# Side-chain swaps in a minibinder against a DUF6869 protein

The target is a bacterial DUF6869 domain-containing protein.

Target sequence: MSERSTEIEAWAMAYIELYESGAPVNEKHALWWAAEQFMLPEDEAAAEKSWETILAIVARNPSGTVLSVLAAGPLEDLIHYFGPLFVSRIEQQARSDQTFRDLLGGVWESGQPDIWKRVAASRGPIW

Starting binder sequence: SREEKIKADEELLNGYIERIEAAESVKEKGEIYQEAKAILEANKDDLDFNRLSLLITPHYAISIQ

A model of the two together, with the target as the first chain:
């Protein structure tokens, strides 16, 4: 397993634990860094890591709470700020992954209109 | 001062959280959340403000369940 793959899996596990633990979710939580790490991807390389981590989180079948936060925060931000980079991959993932298709239902319309139109066409039921 | 600004920003963001939790429908909650995100985008270079915003998302996400 590569160093990058180990990093992505550790981030995914931390994110899930942060929101599933029942502890207060704020900057005093030991795993708060996992929420912060999705904040404001600086460039395409950071956005790529965010995408990989979103997929790793979904693949672990987390609770509805985790999926709701993931949709409304990291995934929506990725579509908003980096939509052209990911739209084709979003379409592909939604065709093959029911959990991901359902996750898109929690994403609000934003970003470039032509990109959003493609994302909306890929999603399942709107939340 | 920086401390005064952080406190004012916290009050602004807590106001959005209160409005989200008080709204009766998922649609209304989402509209308020998008209003808050628009303000965050307008202030994206203010790192203190944007770190505080991480608190809004879980309140919104839980509220619509």
């Amino acid at each position: 397993m590569s160093e990058r793959s180990t990093e992505i899996e550790a981030w995914a596990m931390a994110y899930i634990e942060l929101y599933e633990s029942g502890a207060p979710v704020n900057e005093k939580h030991a795993l708060w860094w996992a929420a912060e790490q999705f904040m404001l991807p600086e460039d395409e390389a950071a956005a790529e890591k965010s995408w990989e981590t979103i997929l790793a989180i979904v693949a672990r079948n987390p609770s509805g709470t985790v999926l709701s936060v993931l949709a409304a925060g990291p995934l929506e931000d990725l579509i908003h700020y980096f939509g052209p980079l990911f739209v084709s991959r979003i379409e592909q993932q939604a065709r093959s992954d029911q959990t991901f298709r359902d996750l898109l239902g929690g994403v609000w319309e934003s970003g470039q209109p032509d990109i959003w139109k493609r994302v909306a066409a890929s999603r399942g039921p709107i939340w | 001062s920086r401390e005064e600004k952080i406190k004012a920003d916290e009050e602004l963001l807590n106001g959005y959280i209160e409005r989200i939790e008080a709204a009766e429908s998922v649609k209304e909650k989402g509209e308020i959340y998008q209003e808050a995100k628009a303000i965050l985008e307008a202030n994206k270079d203010d790192l203190d403000f944007n770190r505080l915003s991480l608190l809004i998302t879980p309140h919104y996400a839980i509220s619509i369940q």

All structures and outcomes here are computed by a structural model, so they are plausible predictions that no measurement has verified.

## Y60W

Y60W, in the binder's third helix, scores far below the starting design. Tyr60 rests against the target's Ala72, whereas tryptophan finds no lasting partner, and the binder's Gln34 loses its hydrogen bond to target Glu76. The larger ring probably fits poorly here.

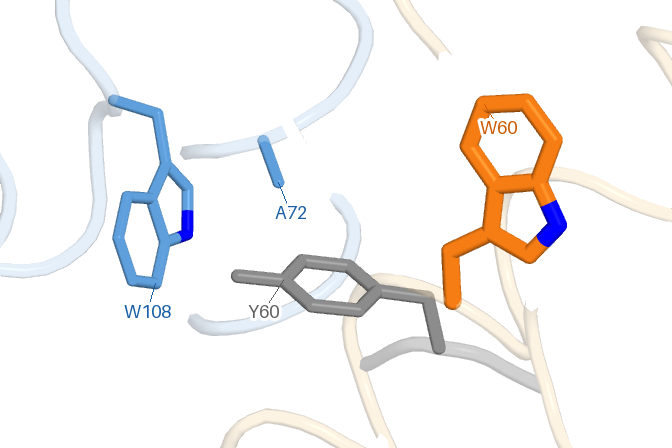
Y60W near target Ala72 and Trp108, with the old side chain gray, the new one orange and target residues blue. Dashes in these pictures mark polar contacts in a single prediction; the discussion ignores those that don't recur across predictions.

## I17M, L47I and Q65Y

Together, I17M, L47I and Q65Y are predicted to bind better, giving the best design so far. At the binder's tail, Tyr65 replaces glutamine's hydrogen bonds to target Gly64 and Ser68 with packing. Neither Met17 in the first helix nor Ile47 in the third touches the target consistently, so the contacts leave the gain unexplained.

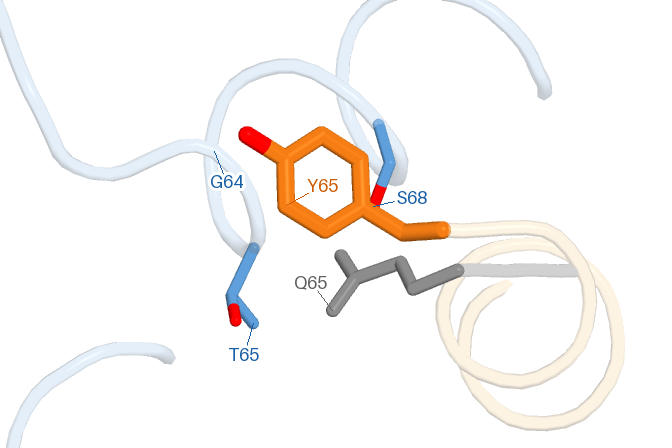
Q65Y beside target Gly64, Thr65 and Ser68.

## E41Y and P58Y

Adding E41Y and P58Y is expected to enhance affinity, and both are carried forward. In the second helix, Glu41 reaches only the target's Tyr81. Tyr41 lies against target Asp77, His80 and Tyr81 and hydrogen-bonds to Glu76 and Asp77, so a neutral donor plausibly suits this acidic patch better than another acid.

In the third helix, Tyr58 keeps proline's contact with target Tyr19 and exchanges Val69 for Val25. Neither swap can be credited alone.

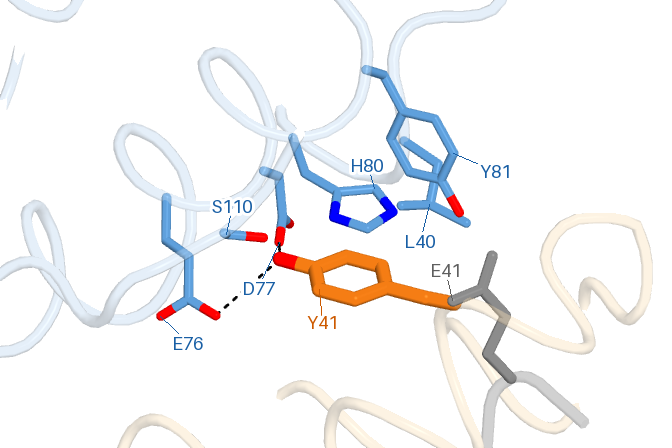
E41Y among target Glu76, Asp77, His80 and Tyr81.

## E31I, T57D and Y58F

The variant with E31I, T57D and Y58F scores far below the best design so far and cannot be placed reliably on the target. Beforehand, the second helix's Glu31 grazes target Trp108, while the third helix's Thr57 sits against target Ala72. Burying a charged aspartate there could be costly, although the other swaps, including the loss of Tyr58's hydroxyl, may contribute.

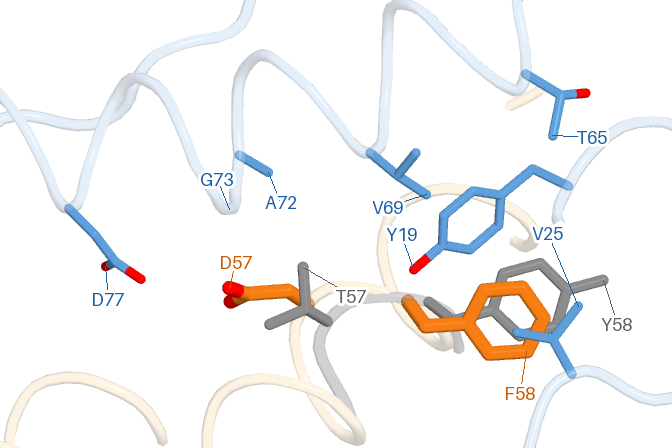
Y58F and T57D with target Tyr19, Val25, Val69 and Ala72.

## E31K and Y58E

The calculation strongly disfavors E31K with Y58E. Neither new side chain holds a contact, the binder shifts, and its Lys37 loses a salt bridge to target Glu76. Glutamate is probably a poor substitute for a ring that covers the target's hydrophobic Tyr19 and Val25, though the charge reversal at binder position 31 may also matter.

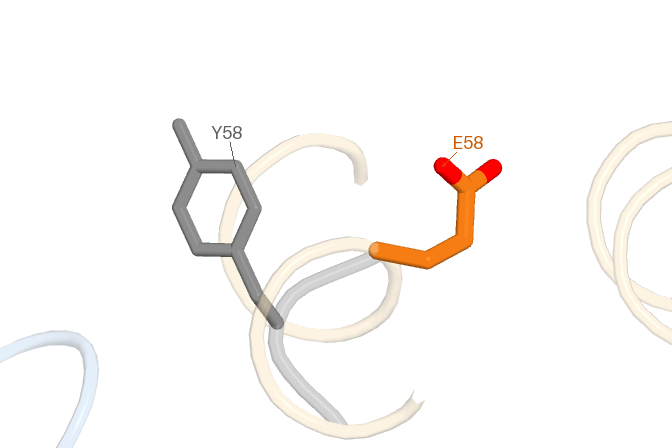
Y58E, with the two binders superimposed.

## L54I and L55V

L54I and L55V, neighbors in the third helix, are together inferior by the score. Ile54 retains leucine's contacts with target Trp32, Ala35, Glu36 and Met39, while the shorter Val55 keeps target Trp32 but loses Asn26. Both new residues branch close to the backbone, which generally suits helices less well and may add to the cost.

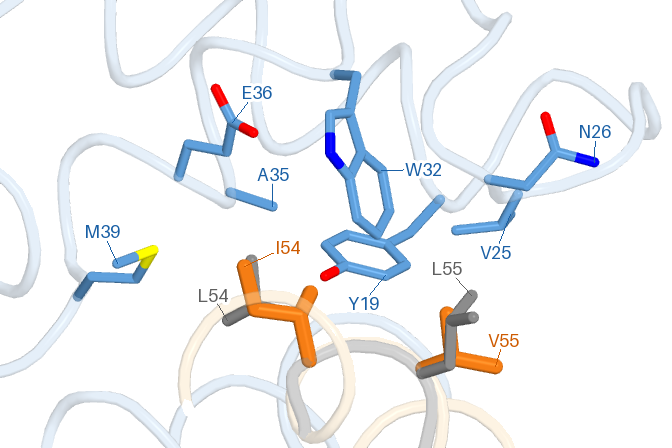
L54I and L55V facing target Asn26, Trp32, Ala35, Glu36 and Met39.

## L40F and Y60I

With L40F and Y60I, the design is predicted to bind much worse. Tyr60 in the best design so far touches target Ala72 and hydrogen-bonds to Trp108; isoleucine cannot make that bond and only brushes Ala72. In the second helix, Phe40 loses leucine's faint contacts with the target's Leu40 and Tyr81. Tyrosine's loss looks the likelier cause, given Y60W.

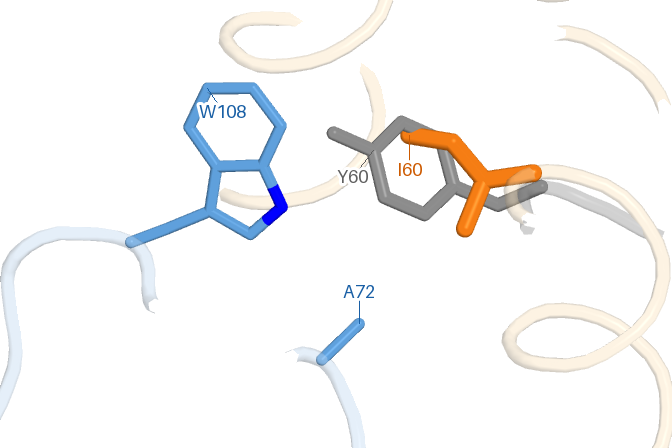
Y60I near target Ala72 and Trp108.

## K37I and N50R

K37I and N50R are expected to reduce affinity sharply. From the second helix, Lys37 forms salt bridges with target Glu76 and Asp77 and a hydrogen bond to the Ala72 backbone. Isoleucine supplies none of these. In the third helix, Arg50 adds target Met39 to asparagine's contact with target Leu40, apparently without compensating.

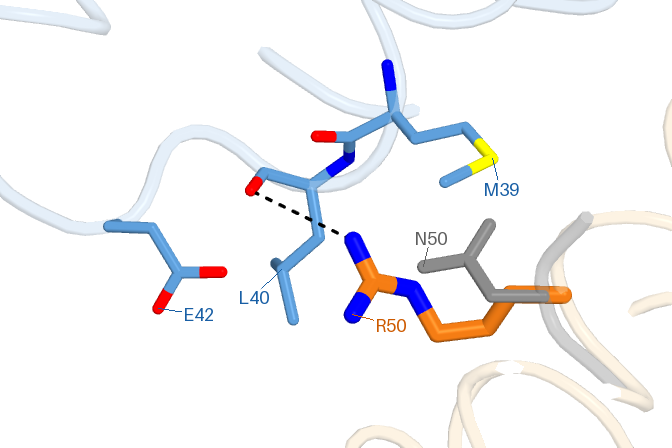
N50R beside target Met39, Leu40 and Glu42.

## R51W

The single swap R51W is far inferior by the score. Arg51, in the third helix, lies against target Met39 and forms a salt bridge with Glu36. Tryptophan keeps neither, and the binder sits differently on the target, suggesting that the charge pair helps set its position.

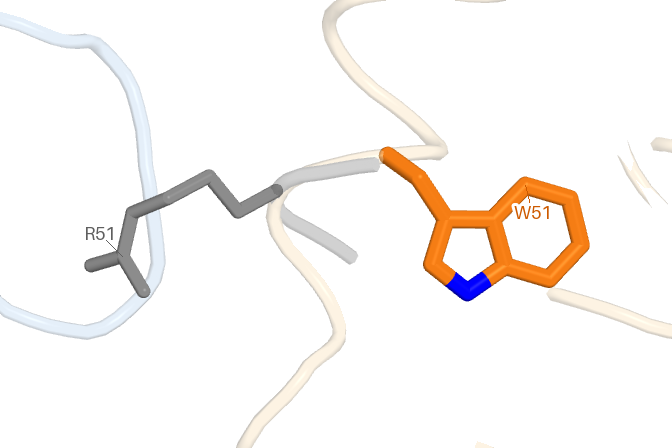
R51W, with the two binders overlaid.

## K37N, N50I and L54M

Combining K37N, N50I and L54M scores far below the best design so far. No trustworthy complex emerges, leaving only the old contacts as clues. Neutral asparagine cannot replace Lys37's salt bridges, and the other swaps alter side chains that meet the target between Trp32 and Leu40. Any of them could contribute.

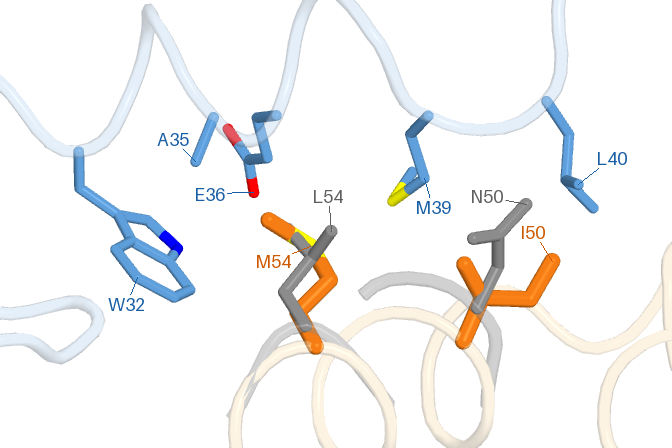
L54M and N50I with target Trp32, Ala35, Glu36, Met39 and Leu40.

## E31Y and K44F

E31Y with K44F is heavily disfavored by the calculation. Tyr31 skims target Trp108 just as glutamate does, and Phe44, in a loop, meets target Tyr81 as lysine does. These contacts do not explain the drop, although elsewhere the binder's Gln34 and Tyr41 lose hydrogen bonds to target Glu76 and Tyr81, respectively.

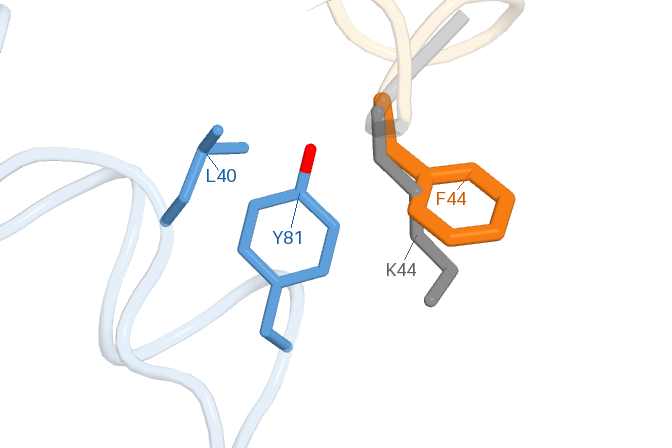
K44F near target Leu40 and Tyr81.

## L54H

L54H alone is predicted to bind far worse. Leu54 nestles among target Trp32, Ala35, Glu36 and Met39, whereas the histidine variant has no dependable placement. A polar ring probably matches this largely hydrophobic surface poorly. Since the earlier variant with isoleucine also falls short, shape may matter too.

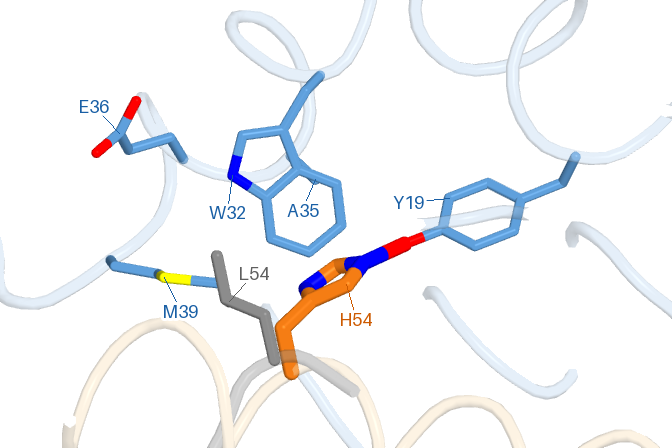
L54H among target Trp32, Ala35, Glu36 and Met39.

## Y65Q

Y65Q, which restores the original last residue, is superior by the score and becomes the best design so far. Gln65 hydrogen-bonds to target Ser68 in place of tyrosine's packing against Gly64, and the binder's Thr57 gains contact with target Val69. The earlier gain involving Q65Y may therefore have come from I17M or L47I, although the binder has changed since then.

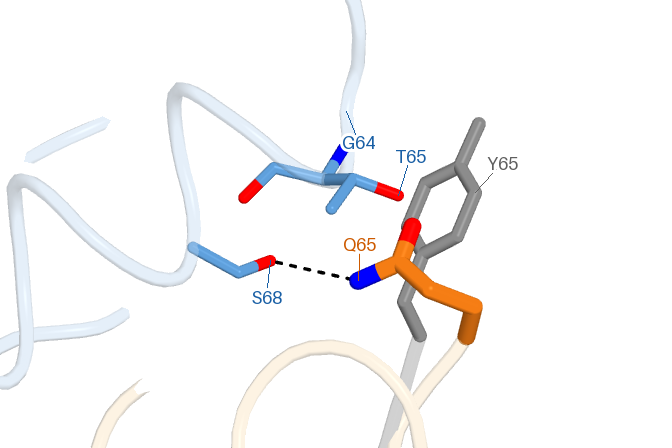
Y65Q beside target Gly64, Thr65 and Ser68.

## L40V and A61E

L40V and A61E score below the new best design so far. Val40 gives up contact with the target's Leu40 and only grazes Tyr81. In the third helix, Glu61 meets target Ser68 and Val69 as alanine does, but the binder's Leu54 loses target Ala35 and Met39. Either swap might disturb how the helices settle.

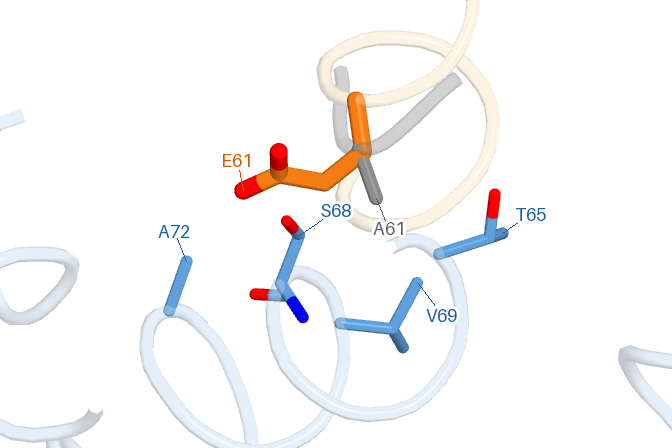
A61E facing target Thr65, Ser68, Val69 and Ala72.

## V26E, L54P and L55V

A large reduction in affinity is expected from V26E, L54P and L55V. In the second helix, Val26 scarcely reaches the target, while Glu26 gains a salt bridge to target Arg123 but approaches the like-charged Glu109. Pro54 and Val55 lose the leucines' packing around target Trp32. Proline lacks the backbone hydrogen that a helix needs for bonding, making it the leading suspect.

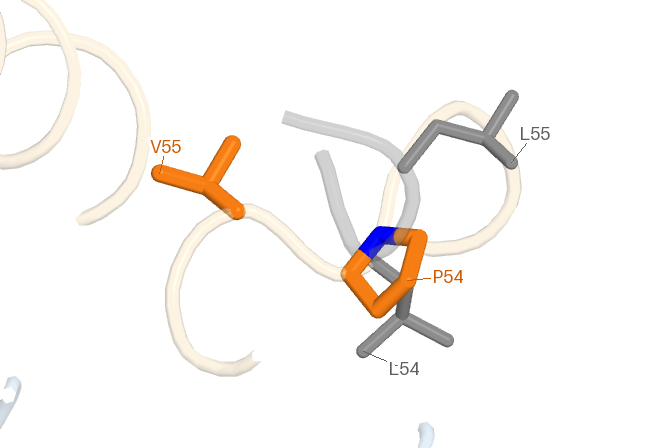
L54P and L55V, with the two binders superimposed.

## L40Y and Y58I

The variant carrying L40Y and Y58I is far inferior by the score. Yet Tyr40 adds a hydrogen bond to target Asp77, and Ile58 keeps target Tyr19 and Val25 while adding Trp32. Losses elsewhere, including the bond from the binder's Tyr41 to target Glu76, may outweigh these gains. New local contacts do not guarantee a better design.

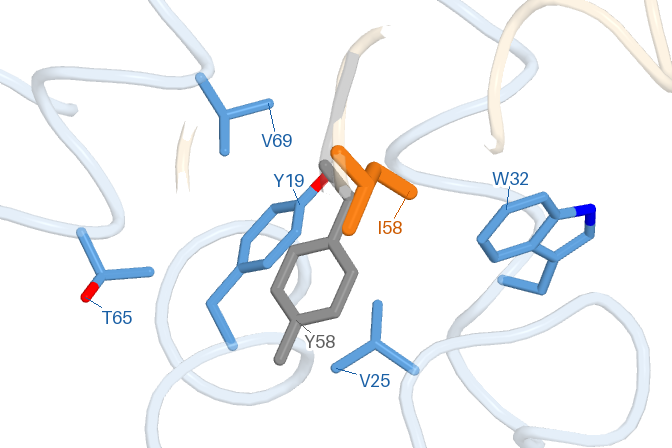
Y58I near target Tyr19, Val25 and Trp32.

## Q34T, K37D and Q65H

The calculation strongly disfavors Q34T, K37D and Q65H together, and leaves the binder's position uncertain. The swaps replace Gln34, which hydrogen-bonds from the second helix to target Glu76, and Gln65, which bonds to target Ser68. Asp37 also puts a negative charge where lysine pairs with target Glu76 and Asp77, so repulsion is a plausible contributor.

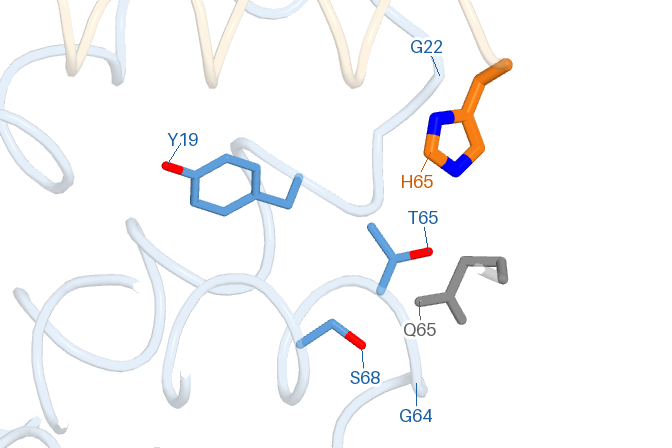
Q65H overlaid on the earlier complex, near target Gly64, Thr65 and Ser68.

## G30R

G30R scores about level with the best design so far and is not kept. In the second helix, arginine leans on target Trp108, which glycine hardly reaches. Meanwhile, the binder's Tyr41 and Tyr60 lose hydrogen bonds to target Glu76 and Trp108, respectively, perhaps cancelling the benefit.

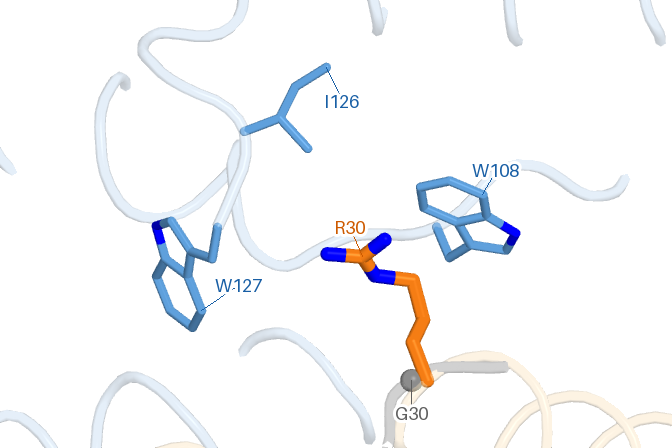
G30R beside target Trp108, Ile126 and Trp127.

## The final design and what the target wants

The overall best design carries I17M, E41Y, L47I and P58Y. It scores far above the start, and its interface is predicted with confidence.

Final binder sequence: SREEKIKADEELLNGYMERIEAAESVKEKGEIYQEAKAILYANKDDIDFNRLSLLITYHYAISIQ

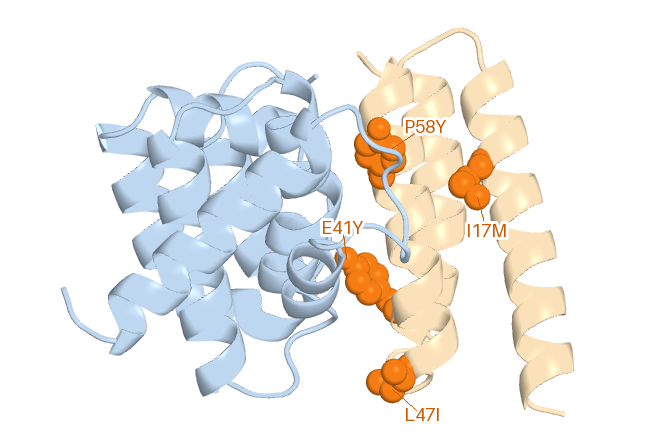
The final complex, with the target pale blue, the binder pale orange and side chains that differ from the start as orange spheres.

On the binder's second helix, the predictions favor positive charge and hydrogen-bond donors facing target Glu76 and Asp77. Lys37 supplies the charge, supported by Gln34 and by Tyr41, whose ring also covers target His80 and Tyr81.

On the third helix, they favor leucines at 54 and 55 against the surface around target Trp32, and Arg51 paired with target Glu36. They also favor tyrosines at 58, against target Tyr19 and Val25, and at 60, by target Ala72 and Trp108. Small, uncharged Thr57 and Ala61 appear to suit the surface near target Val69, and the tail's Gln65 offers target Ser68 a hydrogen bond.

The predictions argue against removing the charges at binder positions 37 and 51, placing histidine or proline at 54, enlarging Tyr60, or introducing acids at 57, 58 or 61. Single swaps support the preferences at 51, 54, 60 and 65; the rest, including the warning about proline, are inferred from combined swaps and contacts.